Side-chain preferences of a nanobody modelled against a bacterial pyrophosphokinase

A helical serine, offering both its hydroxyl and its backbone for hydrogen bonding, stood among the aromatic and aliphatic side chains of the site studied here. It belonged to the target, bacterial 2-amino-4-hydroxy-6-hydroxymethyldihydropteridine pyrophosphokinase, an enzyme of folate biosynthesis. The binder was a nanobody (VHH). All structures and binding effects described here were predicted by computation, and none was measured.

Target sequence: MKYFLSLGSNVNAKENLDFAQKELKKILANVKSSSIYKTKAEGFNGDDFLNSVISGECNDSFDELNNKLKSLENAAARDRNAPKFSSRTLDIDIVLQIDEDDDILFESDEIQKYSFVSIPLKEII

Starting nanobody sequence: QVQLVESGGGLVQAGGSLRLSCAASGFTFSKVIMAWYRQAPGKQRELVAAIESGGTEIYADFVKGRFTISRGNAKNTVYLQMNSLSVEDTAVYYCATLQLASLALMKVYWGQGTQVTVSS

The two are predicted to dock like this:
């Protein structure tokens, strides 16, 4: 199975994306990473998002991988020395899943809706 | 037919500003992602900025707040305001529209490009 994952963060964003890449290399083989992009949403008052896409291979099902991704998100959110912040510390979403015959098993609608998904995805697909 | 026509390039001194324009036709402008890419000699073409139909803007890291993408839907035109230009910004700048058609196929429609040259 080949997976493409959309990453986003707006709290300690560079550090959280670096954490995610490091951990994803333990879960996935043949990891490729896009450049990191800054996203400015209209009317948003806060720090800009950093976004990227990572691809890699593993034998996990969609649900098995997604459970591991949720664990990584929770690890990024933990901070025993400070109150939990409610912003998006780290988001990791499966946006594309491809089998060994190059058949699409899953394609997220976000690919066509959001440039912060489609631009970095185009870079590594 | 999709047509993208860039203008506004030229020679400018370091620290200066330029505004690029791209006139678009042959598709529904208000429903697509519009983008600016650039290519310096001997380098790969790289994204500079993109803007969604909803107004969300995305920028490459090297822009560092110096450039602003915008769109004028009434004129089917996308703009790139470039400030604080440096020699490293010297490249051909391409207007593009991005269409993700399927898993294996992404279509990018390109303009002819406009030269930007920054002198020290």
């Amino acid at each position: 199975m080949k997976y493409f994952l959309s990453l986003g963060s707006n709290v300690n964003a560079k550090e959280n994306l670096d954490f995610a890449q490091k951990e994803l290399k333990k879960i996935l083989a043949n990891v490729k990473s896009s450049s990191i992009y800054k996203t400015k949403a209209e009317g948003f008052n806060g720090d800009d998002f950093l976004n990227s896409v990572i691809s890699g291979e593993c034998n996990d099902s969609f649900d098995e991988l997604n459970n591991k991704l949720k664990s990584l998100e929770n690890a990024a959110a933990r901070d025993r020395n400070a109150p939990k912040f409610s912003s998006r510390t780290l988001d990791i979403d499966i946006v594309l899943q491809i089998d060994e015959d190059d058949d699409i098993l899953f394609e997220s609608d976000e690919i066509q809706k959001y440039s912060f998904v489609s631009i970095p995805l185009k870079e590594i697909i | 037919q999709v047509q993208l026509v860039e203008s506004g390039g030229g020679l400018v001194q370091a620290g200066g500003s330029l505004r690029l324009s791209c006139a678009a036709s042959g598709f529904t402008f208000s429903k697509v992602i519009m983008a600016w890419y650039r290519q310096a000699p001997g380098k790969q073409r790289e994204l500079v900025a993109a803007i969604e139909s909803g107004g969300t803007e995305i920028y490459a890291d090297f822009v560092k707040g110096r450039f602003t993408i915008s769109r004028g839907n009434a004129k089917n035109t996308v703009y790139l305001q470039m400030n604080s230009l440096s020699v490293e910004d010297t490249a051909v700048y391409y207007c593009a529209t991005l269409q993700l058609a399927s898993l294996a196929l992404m279509k990018v429609y390109w303009g002819q490009g406009t030269q930007v040259t920054v002198s020290s």

Residues were numbered sequentially along each chain, rather than by an antibody convention. In the starting model, the nanobody's CDR2 met the serine, Ser115, along with its neighbours Phe116 and Ile119, and paired with the target strand carrying Lys38 and Lys40. CDR3 reached target Leu96, Ile104, Gln112 and Lys122. Each candidate was made from, and compared with, the current lead, initially the starting sequence.

1. The mutation I58E replaced a CDR2 isoleucine that nestled among target Tyr37, Ser115, Phe116 and Ile119. Predicted affinity was far lower, and the mutation was dropped. The complex could not be modelled reliably, so the glutamate's contacts were unknown. A carboxylate is costly to strip of water, and this largely nonpolar patch probably offered little in return.

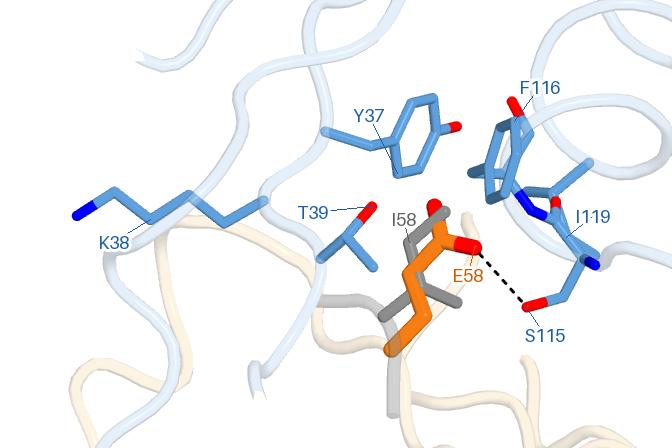
Binder mutation I58E beside target Tyr37, Ser115, Phe116 and Ile119, with the old side chain in gray, the new one in orange and target residues in blue. These views use one predicted model apiece and draw its polar contacts as dashes; the text follows the consensus of the predictions, so the two can differ.

2. A50K and E57M were made together in CDR2, where Ala50 touched target Ile119 and Glu57 shared a backbone hydrogen bond with target Lys40. The pair was expected to hurt severely and was discarded. No dependable binding geometry emerged. A long, charged lysine may have fitted poorly beside Ile119, although its effect could not be separated from that of the methionine.

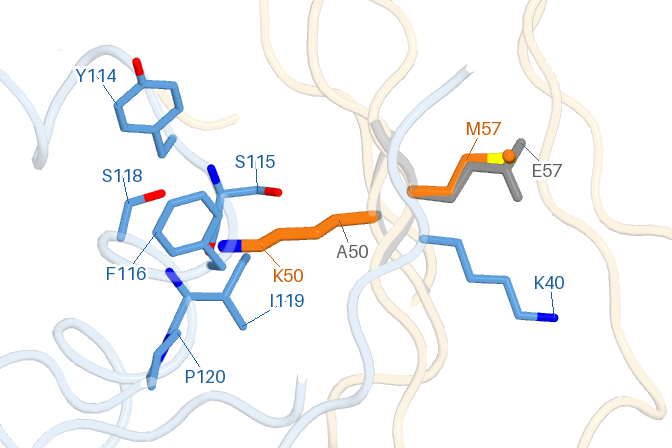
A50K and E57M, laid onto the earlier design's pose, with target Lys40, Ser115, Phe116 and Ile119.

3. This candidate combined I33L in CDR1 with M106Q in CDR3, whose original residues rested against target Ser115 and Lys122, respectively. Predicted affinity was essentially unchanged, and the current lead stayed. Leu33 still touched Ser115, while Gln106 exchanged the lysine contact for a hydrogen bond to target Ser118. Binder Leu100 gained packing against target Gln112 and binder Leu103 a backbone hydrogen bond to target Glu107, but binder Ala50 and Leu98 lost target Ile119. The gains and losses plausibly cancelled.

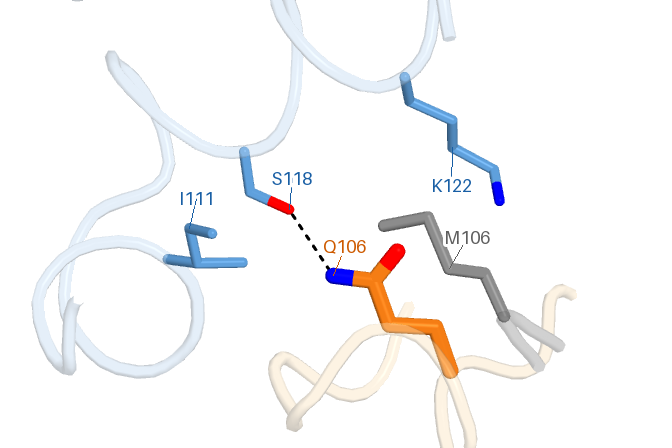
M106Q, with the old binder laid onto the new pose, near target Ile111, Ser118 and Lys122.

4. I58F put an aromatic ring in place of the CDR2 isoleucine that contacted target Tyr37, Ser115, Phe116 and Ile119. The modelled interface deteriorated sharply, so isoleucine was retained. The nanobody could not be placed with confidence. Since phenylalanine is also nonpolar, this result and I58E together suggested that the patch selected for size and shape as well as hydrophobicity.

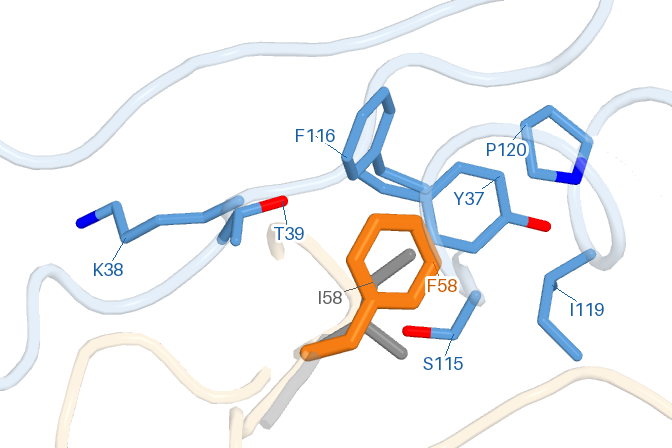
I58F among target Tyr37, Thr39, Ser115, Phe116 and Ile119.

5. In CDR2, Y59R altered a tyrosine that lay against target Lys40 and was hydrogen-bonded, backbone to backbone, with target Lys38. Predicted affinity decreased, and the candidate was set aside. Arg59 preserved the backbone bond but lost the Lys40 contact. Removal of the ring was a likely cause, perhaps compounded by a positive charge near these lysines.

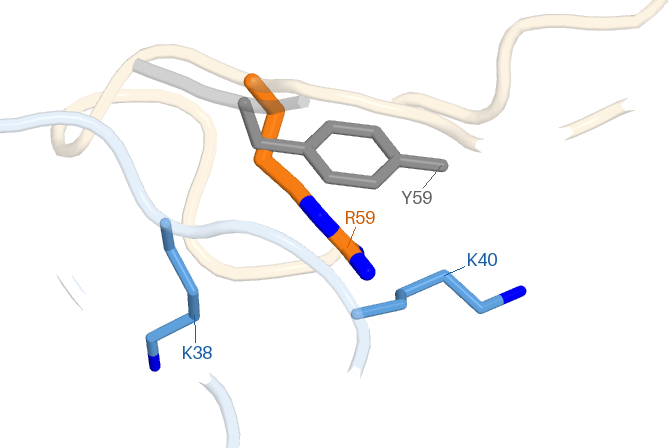
Y59R alongside target Lys38 and Lys40.

6. I33E introduced an acid at the CDR1 position that touched target Ser115. The mutation was expected to hurt and was not kept. Glu33 held that contact and added a salt bridge to target Lys122, a hydrogen bond to Ser118 and a backbone bond with Gln112. The nanobody shifted, however: despite new packing by its Val32, Tyr37 and Leu98, its Ile58 left target Tyr37 and Phe116, and its Glu57 lost the backbone bond with target Lys40. The new interactions apparently did not repay the disturbance of CDR2.

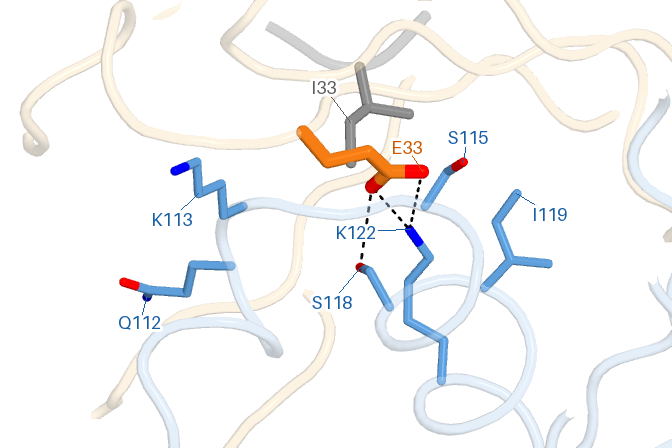
I33E with target Gln112, Ser115, Ser118 and Lys122.

7. Y59K substituted lysine for the CDR2 tyrosine that paired with the backbone of target Lys38 and leaned on target Lys40. Predicted affinity decreased steeply, and the tyrosine stayed. No trustworthy model of the complex was obtained. As with arginine, loss of the ring and repulsion from the target's lysines were plausible causes, but no contacts were available to explain the larger penalty.

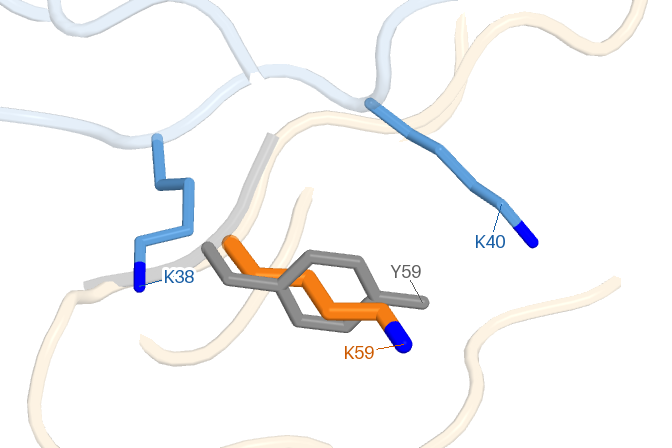
Y59K next to target Lys38 and Lys40.

8. G54R in CDR2 was paired with V108Q in CDR3. Gly54 had only grazed target Glu42, whereas Val108 sat against target Lys122. Predicted affinity was lower, and neither mutation was carried forward. The placement of the nanobody was uncertain. Replacing glycine may have strained the loop, or glutamine may have packed less well on the lysine's hydrocarbon stem, but the candidate did not distinguish these possibilities.

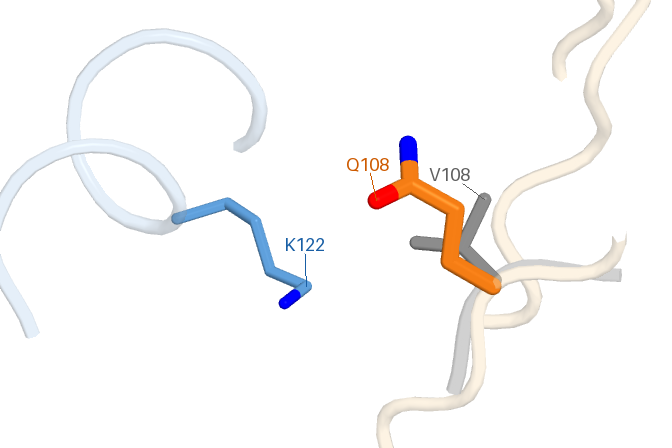
V108Q beside target Lys122.

9. L103V shortened a CDR3 side chain that touched target Leu96 and Ile104. The modelled interface improved, and this candidate became the current lead. Val103 kept Leu96, gave up Ile104, and met target Glu107, Ile111 and Ile125, with its backbone hydrogen-bonded to Glu107. Elsewhere, binder Glu52 lost its packing against target Ser115. The compact, branched valine probably let the loop settle closer into this hydrophobic cluster.

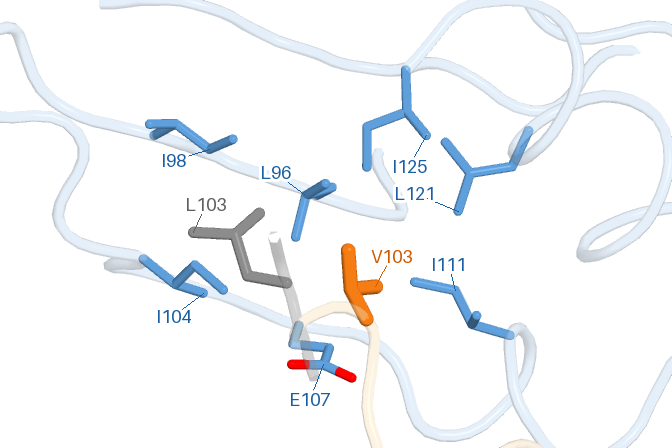
L103V among target Leu96, Ile104, Glu107, Ile111 and Ile125.

10. L100V changed a CDR3 leucine that, in the current lead, lay against target Gln112. Predicted affinity increased, and the mutation was carried forward with L103V. Val100 contacted target Ile111 and Ser118 instead, binder Met106 also reached Ser118, and binder Glu52 regained its packing against target Ser115. In exchange, binder Ile58 lost target Thr39 and Ile119, and binder Ala101 lost a backbone hydrogen bond to Gln112. A closer fit of CDR3 along the helical surface may have outweighed those losses.

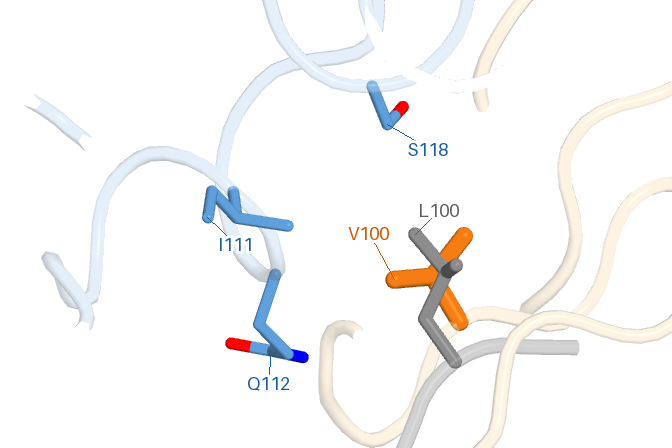
L100V with target Ile111, Gln112 and Ser118.

11. E52M and T56W were introduced together in CDR2. Glu52 had touched target Ser115 and hydrogen-bonded to its side chain and backbone, while Thr56 had touched target Ala41. Predicted affinity was much lower, and the pair was rejected. The modelling gave no convincing arrangement of the complex. Methionine could not reproduce the carboxylate's hydrogen bonding, and tryptophan may have been too bulky, so either or both could have been responsible.

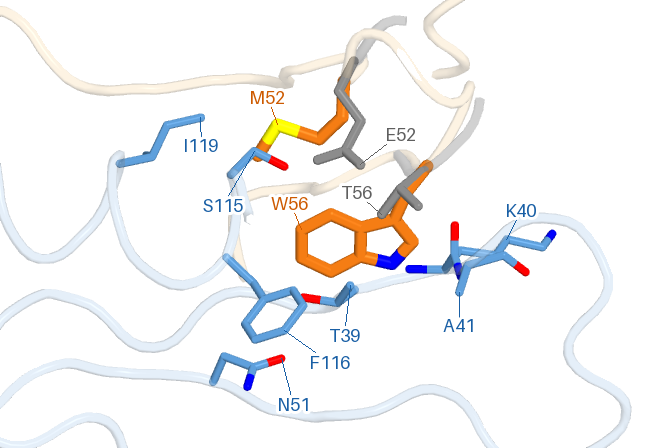
E52M and T56W, laid onto the earlier design's pose, near target Lys40, Ala41, Ser115 and Phe116.

12. Y59V placed a small, branched residue at the CDR2 tyrosine, whose steady contact in the current lead was its backbone bond with target Lys38. The modelled interface deteriorated, and tyrosine was kept. Val59 maintained that bond and binder Leu98 gained target Ser118, so the contacts did not explain the result. Because valine is neutral, charge alone could not account for the pattern at this position, which suggested a role for the tyrosine side chain itself.

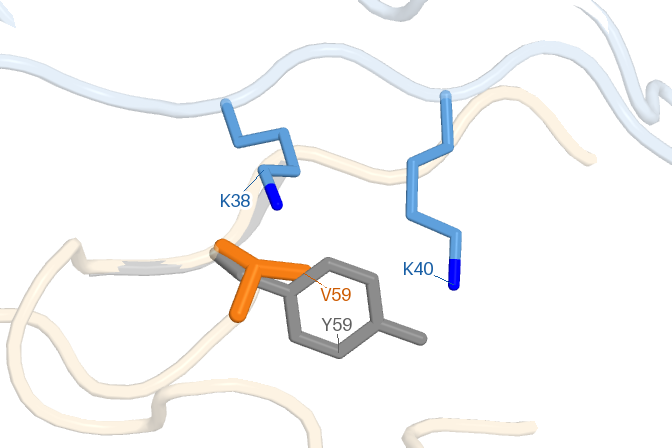
Y59V beside target Lys38 and Lys40.

13. L98I exchanged a CDR3 leucine, in contact with target Ile119, for its isomer. The mutation was expected neither to help nor to hurt, and it was not adopted. Binder Ile98 still touched Ile119, although binder Met106 lost target Ser118. Either branching pattern seemed able to cover this nonpolar spot.

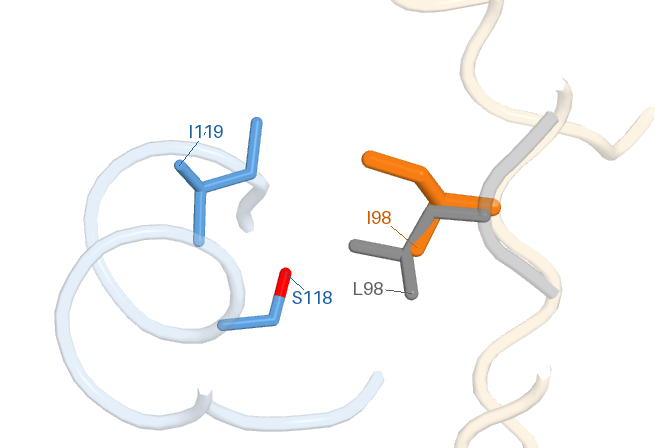
L98I near target Ser118 and Ile119.

14. T56I removed the hydroxyl from a CDR2 position that rested on target Ala41. Predicted affinity stayed about level, leaving the current lead in place. Ile56 lay against target Phe116 instead. Binder Ile58 recovered target Thr39 and Ile119 but lost Ser115, and binder Leu98 reached target Lys122. The packing appeared to have been redistributed without net benefit.

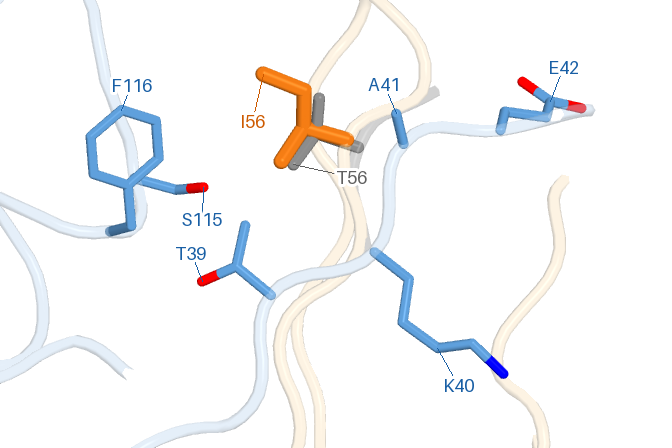
T56I with target Thr39, Ala41, Ser115 and Phe116.

15. V32S in CDR1 accompanied E52D in CDR2. Val32 had no persistent contact with the target, while Glu52 touched target Ser115 and hydrogen-bonded to its hydroxyl and backbone. Predicted affinity was higher, and both mutations entered the current lead. Asp52 preserved the serine interactions, and Ser32 likewise made no lasting contact. Binder Ala50, Thr56 and Ile58 gained target Ile119, Phe116 and Thr39, respectively, while binder Val100 lost target Ile111. The shorter acid may have drawn CDR2 closer, although an indirect contribution from Ser32 could not be excluded.

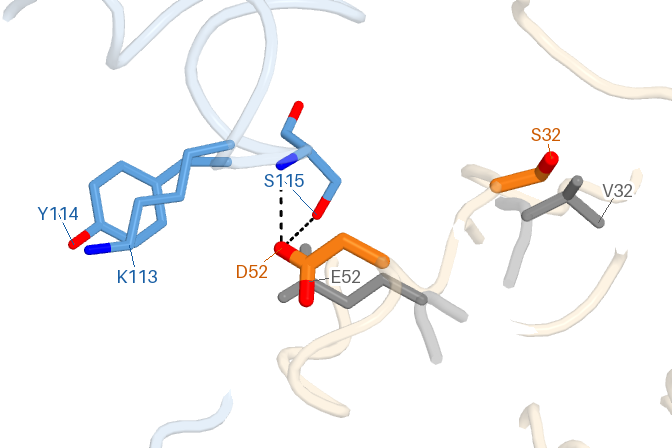
V32S and E52D with target Lys113, Tyr114 and Ser115.

The best design overall was candidate 15, which carried V32S, E52D, L100V and L103V. Its predicted affinity was far higher than that of the starting nanobody, and its interface was modelled with confidence.

Final nanobody sequence: QVQLVESGGGLVQAGGSLRLSCAASGFTFSKSIMAWYRQAPGKQRELVAAIDSGGTEIYADFVKGRFTISRGNAKNTVYLQMNSLSVEDTAVYYCATLQVASVALMKVYWGQGTQVTVSS

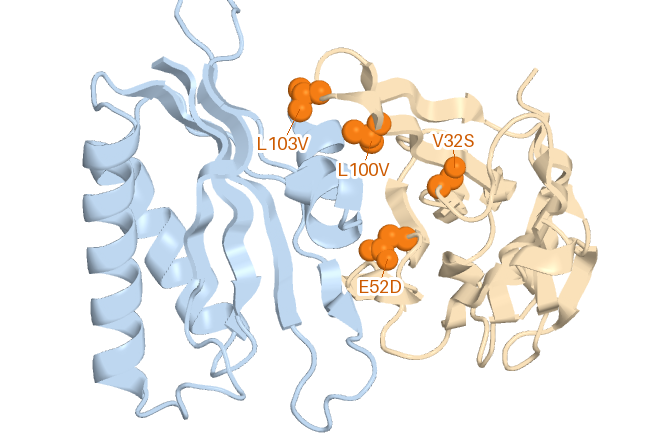
The whole final complex, with the target in pale blue, the binder in pale orange and the side chains that differ from the start as orange spheres.

Taken together, the predictions favored a binder anchored through CDR2. They preferred isoleucine at position 58 against target Tyr37, Phe116 and Ile119, and an acid at 52 to hydrogen-bond with target Ser115, with aspartate ranking best when accompanied by binder Ser32. Binder positions 57 and 59 supplied backbone pairing with target Lys40 and Lys38, and tyrosine outperformed every replacement tried at 59. In CDR3, the predictions favored compact valines at 100 and 103, the latter against target Leu96 and Ile111. Nonpolar binder residues at 33, 47, 50 and 98 surrounded target Ile119, while those at 106 and 108 lay against target Lys122. Isoleucine was tolerated at binder positions 56 and 98.

The predictions disfavored an acid or an aromatic ring at binder position 58, a basic residue or valine at 59, and glutamate at 33, even with its salt bridge. They also disfavored A50K with E57M, G54R with V108Q, and E52M with T56W, each judged only as a pair. Overall, they favored modest changes in side-chain size that preserved the chemistry of each contact.